# Tuning a nanobody against an anti-sigma factor antagonist

The target is an anti-sigma factor antagonist from Micrococcales: MAADESGGIALRERTDASVVEVWGEIDVAMRSQAGAALATLLQRDLPVVVDMSGVTFMDSTGIAFLVQLASIGRAEGLAVTMVDPPAAVAEVLDIIGIAEIFDREPAAV

The starting nanobody, numbered sequentially rather than by an antibody scheme, is: QLQLVESGGGLVQAGGSMRLSCAASRNIGNFLVGWHRQAPGKQRELVAKIEGTETDYADSVKGRFTISRDNTKNTVYLQMNSLKVEDTAVYYCAALNWDTLKVYWGQGTQVTVSS

Structure prediction before any mutation:
Amino acid sequence: MAADESGGIALRERTDASVVEVWGEIDVAMRSQAGAALATLLQRDLPVVVDMSGVTFMDSTGIAFLVQLASIGRAEGLAVTMVDPPAAVAEVLDIIGIAEIFDREPAAV
Amino acid sequence: QLQLVESGGGLVQAGGSMRLSCAASRNIGNFLVGWHRQAPGKQRELVAKIEGTETDYADSVKGRFTISRDNTKNTVYLQMNSLKVEDTAVYYCAALNWDTLKVYWGQGTQVTVSS
Repeated sequence: MAADESGGIALRERTDASVVEVWGEIDVAMRSQAGAALATLLQRDLPVVVDMSGVTFMDSTGIAFLVQLASIGRAEGLAVTMVDPPAAVAEVLDIIGIAEIFDREPAAV
Repeated sequence: QLQLVESGGGLVQAGGSMRLSCAASRNIGNFLVGWHRQAPGKQRELVAKIEGTETDYADSVKGRFTISRDNTKNTVYLQMNSLKVEDTAVYYCAALNWDTLKVYWGQGTQVTVSS
């Protein structure tokens, strides 16, 4: 029997940041959770931390979520930090050119 | 099972031009393809990428470099104009297969810009 809940995406509210926790296997089943997290972090307008320390697998749906998050960070001027992505995910982000967005501190402007 | 082979590198004077080629062993039409470079003592960085007709460039090369693709030859090009000494690096071709999320790298080609 296959497990029903193999991963997840959830936003944890912190006074100074939105912490997006990503764990387990990320695929199309997480699309609703991804959308909810994106909507909430946009409303909060605070720095974003993406904690991927629990991720074991990510398909193109998961990568699309990270691309959307990077795009929002750039467009809205929100600082986005990524913590402990799996090596395979980090390599994909590197080749598509958004890895540096996730590691940046907010600009002193 | 995809091989990428870079060619076209060499020595060029500052202000000059050079075109790099990345030949793929099979059809890469559904791939994101990028040129990356690594200068001595620095981290590898994305220079330009192409996906379908969409292109993007590092700020340091915008207006000087152009990435293009010929899918009939399974080849991606990087046209480099107004070259600077700072462009000296090993240039790598990389491809991402969106269907499998596998990433492929070439062996690199040296570009040396002399003043």

Every structure and every change in binding described here is a computational prediction, unconfirmed by measurement.

## 1. p.Trp98Asp + p.Val103Tyr

From what the model says, this pair of CDR3 mutations likely diminishes binding sharply. In the starting binder, Trp98 rests against target Ile63 and Ile96, and Val103 against target Glu91 and Ile95. The mutant cannot be placed reliably. A charge beside two isoleucines is a plausible cause, though the mutations are not separated here. The starting design remains the incumbent, the best so far.

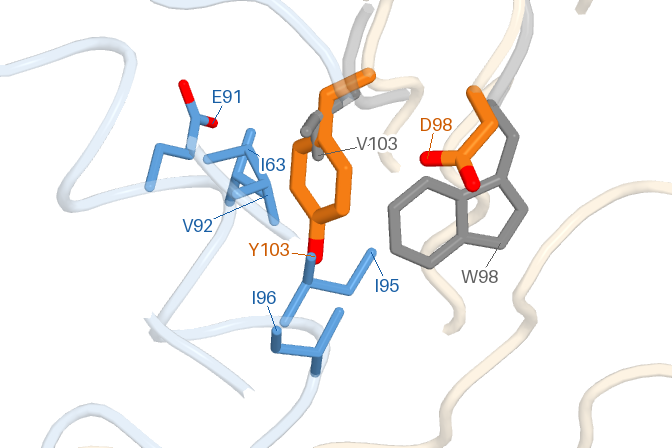
p.Trp98Asp + p.Val103Tyr laid onto the earlier pose, with old side chains in gray, new ones in orange, and target Ile63, Glu91, Val92, Ile95 and Ile96 in blue. These views use one predicted model apiece and draw its polar contacts as dashes; the text counts only contacts that most of the models share.

## 2. p.Gly29Ile + p.Val103Tyr

Carrying p.Gly29Ile + p.Val103Tyr, the binder is predicted to improve on the incumbent. Its position 29, in CDR1, makes no lasting target contact before or after. Binder Tyr103 meets target Glu91 and Ile95 just as valine does, perhaps covering them more fully with its ring. Credit cannot yet be divided, and both mutations carry forward.

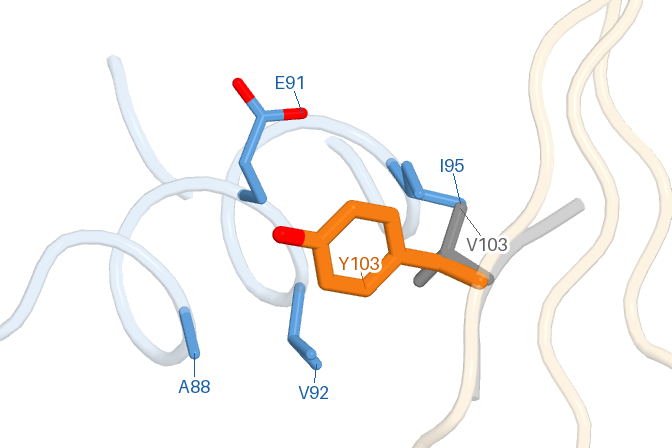
p.Val103Tyr beside target Ala88, Glu91, Val92 and Ile95.

## 3. p.Lys49Phe

The modeling suggests that p.Lys49Phe greatly loosens binding versus the incumbent. Binder Lys49, in CDR2, donates a hydrogen bond to the backbone of target Ile96. Phenylalanine has no donor to offer, which may be why the mutant finds no convincing binding mode. Lysine stays.

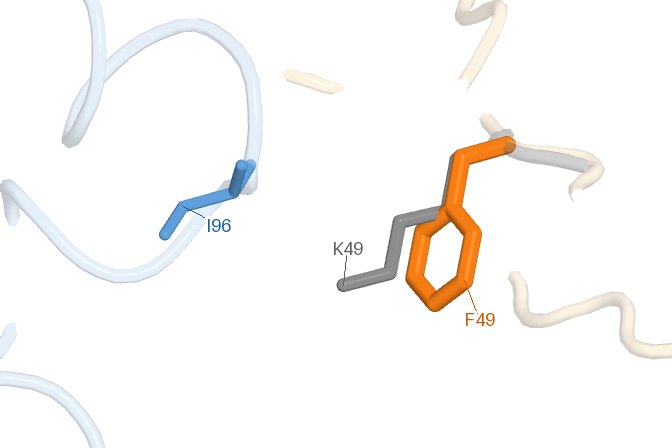
p.Lys49Phe overlaid on the earlier pose, next to target Ile96.

## 4. p.Leu96Phe + p.Tyr103Pro

The prediction classes this double mutant as strongly affinity-reducing. In the incumbent's CDR3, Leu96 touches target Val92, while Tyr103 covers target Glu91 and Ile95. No dependable complex emerges for the mutant. Phenylalanine may crowd the interface, and proline both removes the aromatic surface and constrains the backbone. Either could be responsible, and neither is kept.

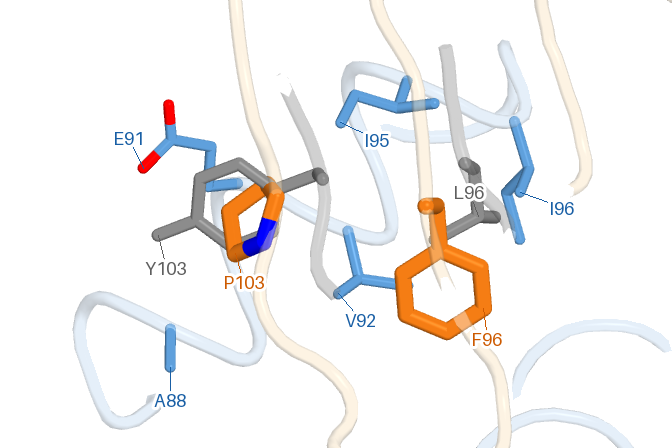
p.Leu96Phe + p.Tyr103Pro with target Ala88, Glu91, Val92, Ile95 and Ile96.

## 5. p.Trp98Arg

According to the model, p.Trp98Arg likely weakens binding severely. The binder gives up the indole that lies against target Ile63 and Ile96, and its placement becomes uncertain. Together with the aspartate in mutant 1, this suggests that the hydrophobic patch accommodates neither sign of charge. The incumbent keeps Trp98.

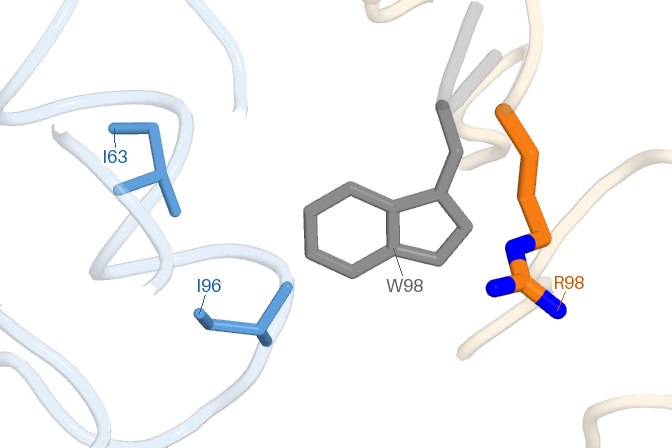
p.Trp98Arg superimposed on the earlier pose, near target Ile63 and Ile96.

## 6. p.Tyr103Val

With p.Tyr103Val, the binder is expected to bind less well than the incumbent. Valine still reaches target Glu91 and Ile95, so the difference presumably lies in how well it covers them. Because binder Ile29 remains, this reversion isolates Tyr103 as a contributor to the gain in mutant 2. Tyrosine is retained.

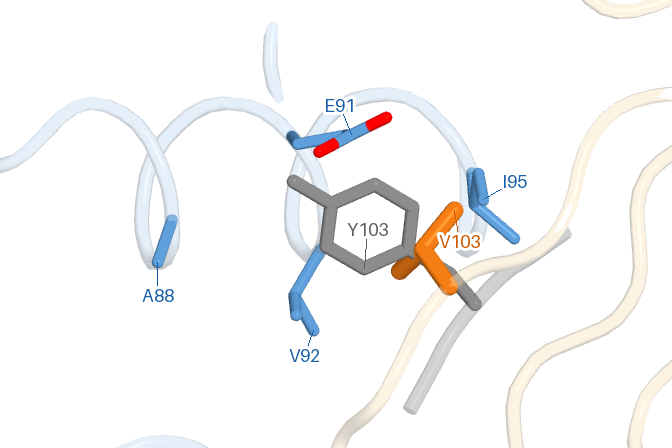
p.Tyr103Val facing target Ala88, Glu91, Val92 and Ile95.

## 7. p.Tyr103Glu

The calculation suggests that p.Tyr103Glu makes binding much looser than the incumbent's. The ring lying over target Glu91 and Ile95 gives way to a carboxylate, and the model no longer settles on a trustworthy arrangement. Repulsion from target Glu91 probably compounds the loss of nonpolar surface. The mutation is dropped.

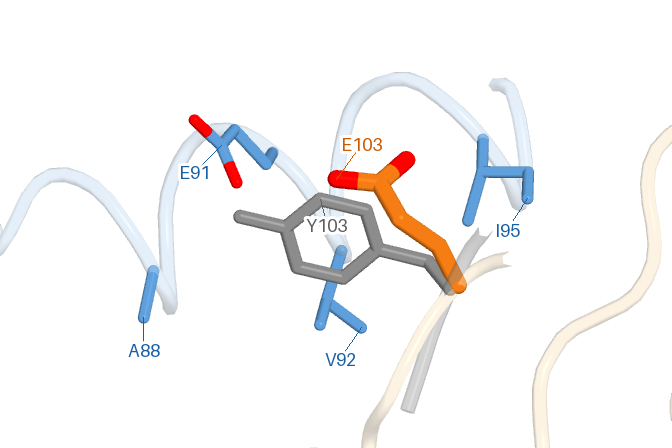
p.Tyr103Glu alongside target Ala88, Glu91, Val92 and Ile95.

## 8. p.Tyr103Asn

For p.Tyr103Asn, the predicted classification is affinity-reducing. Binder Asn103 keeps contact with target Ile95 and exchanges tyrosine's packing against target Glu91 for a hydrogen bond. That bond apparently cannot replace a broad ring, perhaps because both partners must give up bonds to water to form it. The incumbent stands.

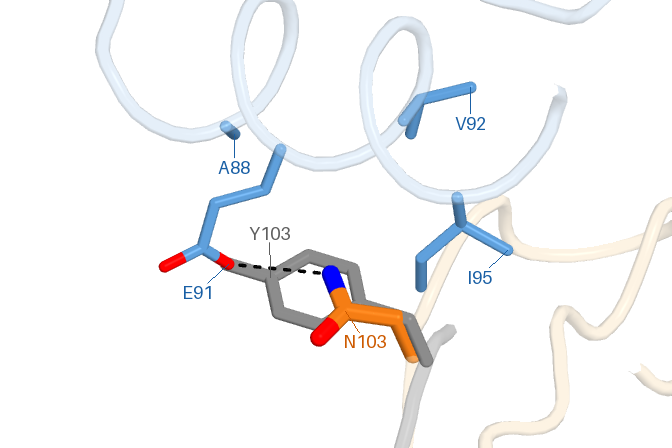
p.Tyr103Asn with target Ala88, Glu91, Val92 and Ile95.

## 9. p.Leu32Ile

From what the model says, p.Leu32Ile likely has no appreciable effect on binding. Binder Leu32, in CDR1, leans on target Ile96, which the isoleucine only grazes. Meanwhile, binder Trp98 loses target Ile96 and picks up target Ser60. These small shifts may offset one another, or simply matter little. Leucine stays.

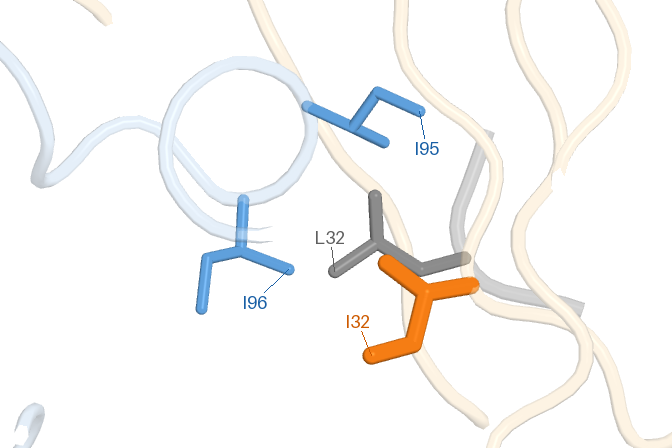
p.Leu32Ile near target Ile95 and Ile96.

## 10. p.Leu101Tyr

Carrying p.Leu101Tyr, the binder is heavily impaired in predicted binding relative to the incumbent. Its CDR3 residue Leu101 nestles against target Asp59, Ser60 and Ile63, where a loop meets a helix. With tyrosine there, no credible docking is found, possibly because the rigid ring is too bulky for this corner. The mutation is discarded.

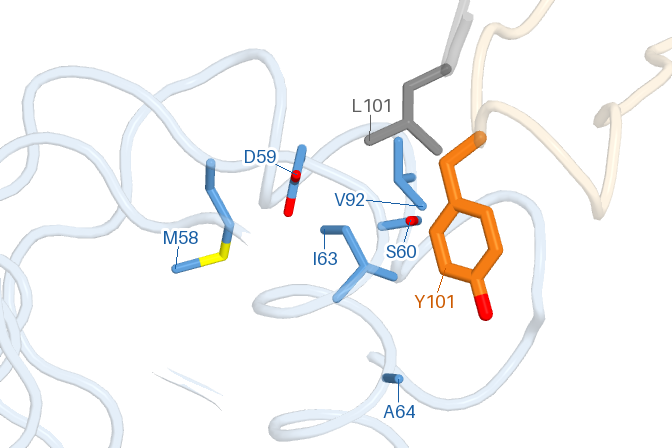
p.Leu101Tyr among target Met58, Asp59, Ser60, Ile63, Ala64 and Val92.

## 11. p.Ala94Thr

The modeling suggests that p.Ala94Thr loosens binding drastically versus the incumbent. Binder Ala94, at the base of CDR3, touches target Ile95, whereas the threonine mutant has no well-defined bound position. Burying a hydroxyl against a hydrocarbon side chain, without a hydrogen-bond partner, could account for this. Threonine is not carried forward.

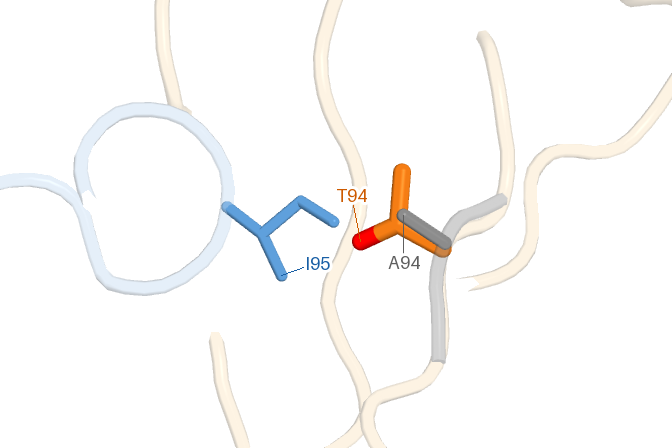
p.Ala94Thr laid onto the earlier pose, beside target Ile95.

## 12. p.Ala94Val

The model classes p.Ala94Val as affinity-enhancing. Binder Val94 maintains the contact with target Ile95, and the binder's framework His36 gains a hydrogen bond to that residue's backbone. Valine has nearly the shape of threonine, with a methyl replacing the hydroxyl, so the site appears to welcome a little more volume provided it is nonpolar. This mutant becomes the incumbent.

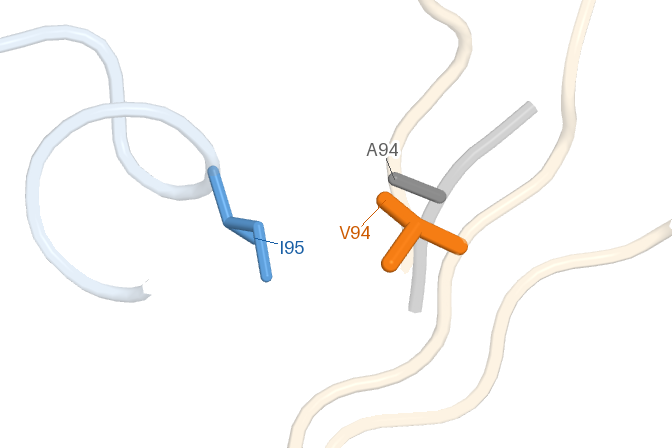
p.Ala94Val next to target Ile95.

## 13. p.Leu101Met

Going by the model, p.Leu101Met likely enhances binding. Binder Met101 preserves leucine's contacts with target Asp59, Ser60 and Ile63 and extends to target Val92. Binder Trp98 also gains contact with target Ser60 and Val92. A flexible, unbranched chain seems able to follow a surface that tyrosine's ring cannot. Met101 joins the incumbent.

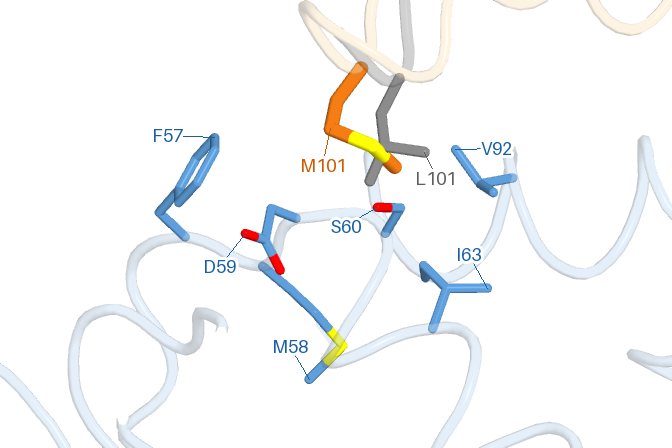
p.Leu101Met among target Phe57, Met58, Asp59, Ser60, Ile63 and Val92.

## 14. p.Tyr103Val

With p.Tyr103Val in this new background, computed binding falls below the incumbent's. Binder Tyr103 now spans target Glu91, Val92 and Ile95, and valine misses Val92. Elsewhere, binder Lys49 loses its hydrogen bond to target Ile96, binder Trp98 parts from target Val92, and binder Met101 from target Ile63. The ring may therefore help seat the whole interface, and it stays.

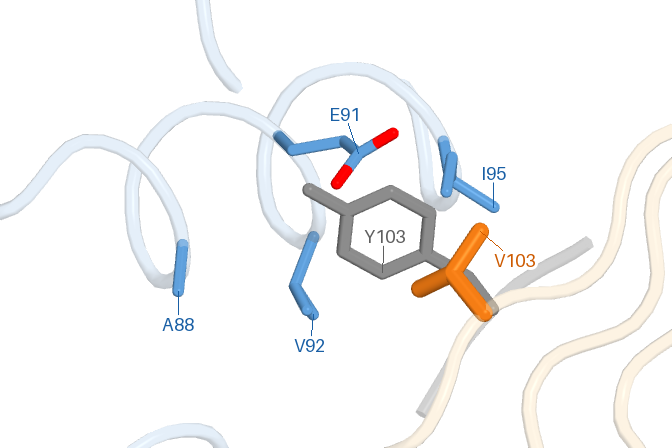
p.Tyr103Val shown with target Ala88, Glu91, Val92 and Ile95.

## 15. p.Val94Met

The modeled complex suggests that p.Val94Met greatly loosens binding versus the incumbent. Methionine still touches target Ile95, but binder Leu96 and Trp98 both lose target Val92. The hydrogen bond from binder Trp105 to target Glu91 also disappears, although binder Tyr103 forms one instead. The longer side chain plausibly pushes the surfaces out of register. Valine is retained.

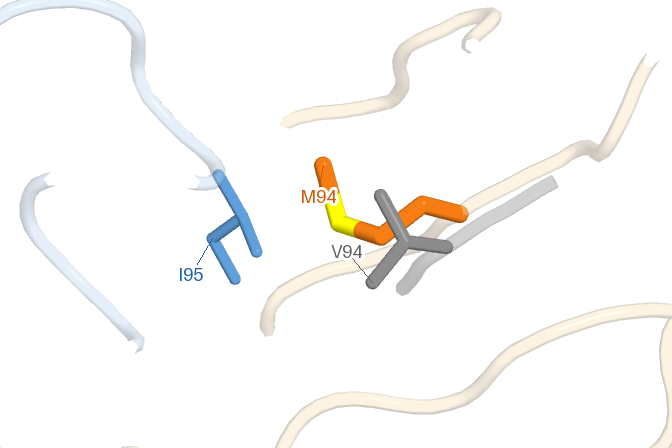
p.Val94Met beside target Ile95.

## 16. p.Leu32Met + p.Tyr103Trp

This double mutant is predicted to be roughly affinity-neutral. Binder Met32 settles against target Ile95, where leucine only brushes Ile95 and Ile96. Binder Trp103 keeps tyrosine's partners, target Glu91, Val92 and Ile95, and adds target Ala88. Another large aromatic seems acceptable here, though opposing effects of the two mutations cannot be excluded. The added contacts bring no clear gain, and the incumbent holds.

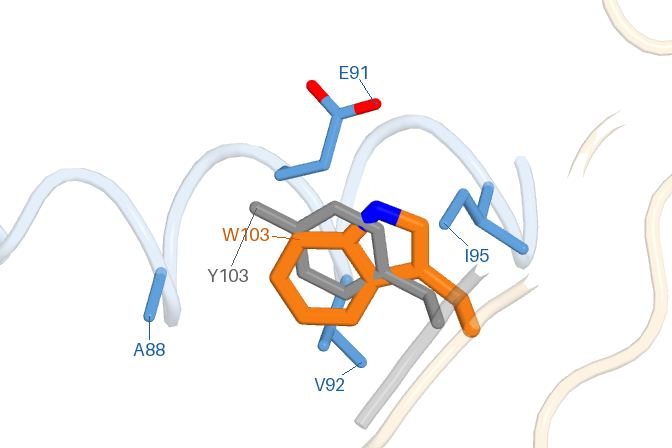
p.Tyr103Trp facing target Ala88, Glu91, Val92 and Ile95.

## 17. p.Trp98Tyr

From what the model says, p.Trp98Tyr likely diminishes binding. Binder Trp98 bridges target Ser60, Ile63, Val92 and Ile96, while tyrosine merely skims Ser60 and Ile96. A new contact between binder Leu96 and target Ile95 does not make up the difference. Being aromatic seems insufficient without the indole's larger nonpolar face, and tryptophan stays.

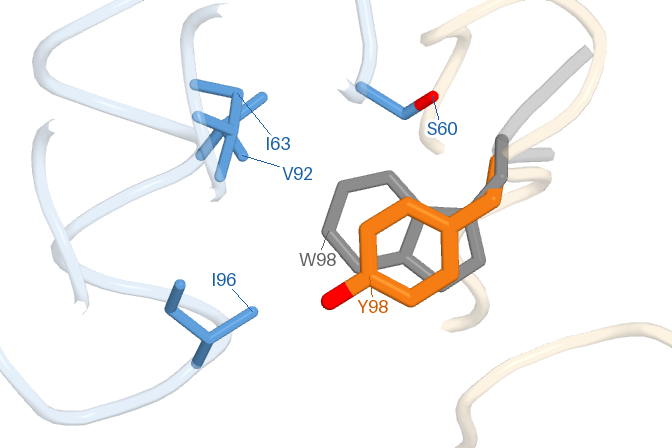
p.Trp98Tyr with target Ser60, Ile63, Val92 and Ile96.

## What this target wants from a binder

The best design overall is mutant 13, which carries p.Gly29Ile + p.Ala94Val + p.Leu101Met + p.Val103Tyr. It is predicted to bind far better than the starting nanobody, and its interface is modeled with confidence.

Its sequence is: QLQLVESGGGLVQAGGSMRLSCAASRNIINFLVGWHRQAPGKQRELVAKIEGTETDYADSVKGRFTISRDNTKNTVYLQMNSLKVEDTAVYYCVALNWDTMKYYWGQGTQVTVSS

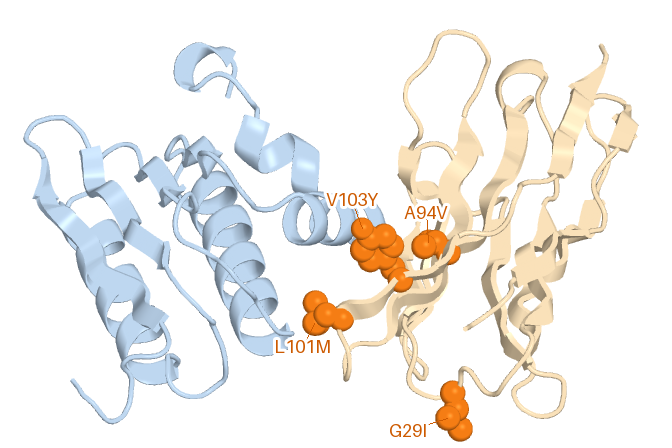
The whole final complex, with the target in pale blue, the binder in pale orange and the side chains that differ from the start as orange spheres.

The predictions favor close, mostly nonpolar packing over the target's helical residues Ile63, Val92, Ile95 and Ile96, supplied largely by CDR3. On the binder, they prefer a compact, nonpolar valine at 94 against target Ile95, a broad tryptophan at 98, and a flexible methionine at 101 reaching from target Asp59 to Val92. Binder position 103 does best with a large aromatic, tyrosine or possibly tryptophan, lying across target Glu91, Val92 and Ile95. Binder Leu96 adds contact with target Val92, and binder Leu46 with target Gly97.

Hydrogen bonds complete the modeled interface: binder His36 and Lys49 reach the backbone of target Ile95 and Ile96, respectively, and binder Trp105 reaches target Glu91. Of these binder residues only Lys49 is tested, and it appears worth keeping. Binder position 32 seems to tolerate similar hydrophobic residues, while Ile29 has no demonstrated role of its own.

In the binder, the predictions argue against a charge or a smaller ring at 98, a small or acidic residue at 103, a polar or long side chain at 94, tyrosine at 101 and phenylalanine at 49. They favor side chains that match each site in both size and polarity, and an extra contact or hydrogen bond does not by itself promise a gain.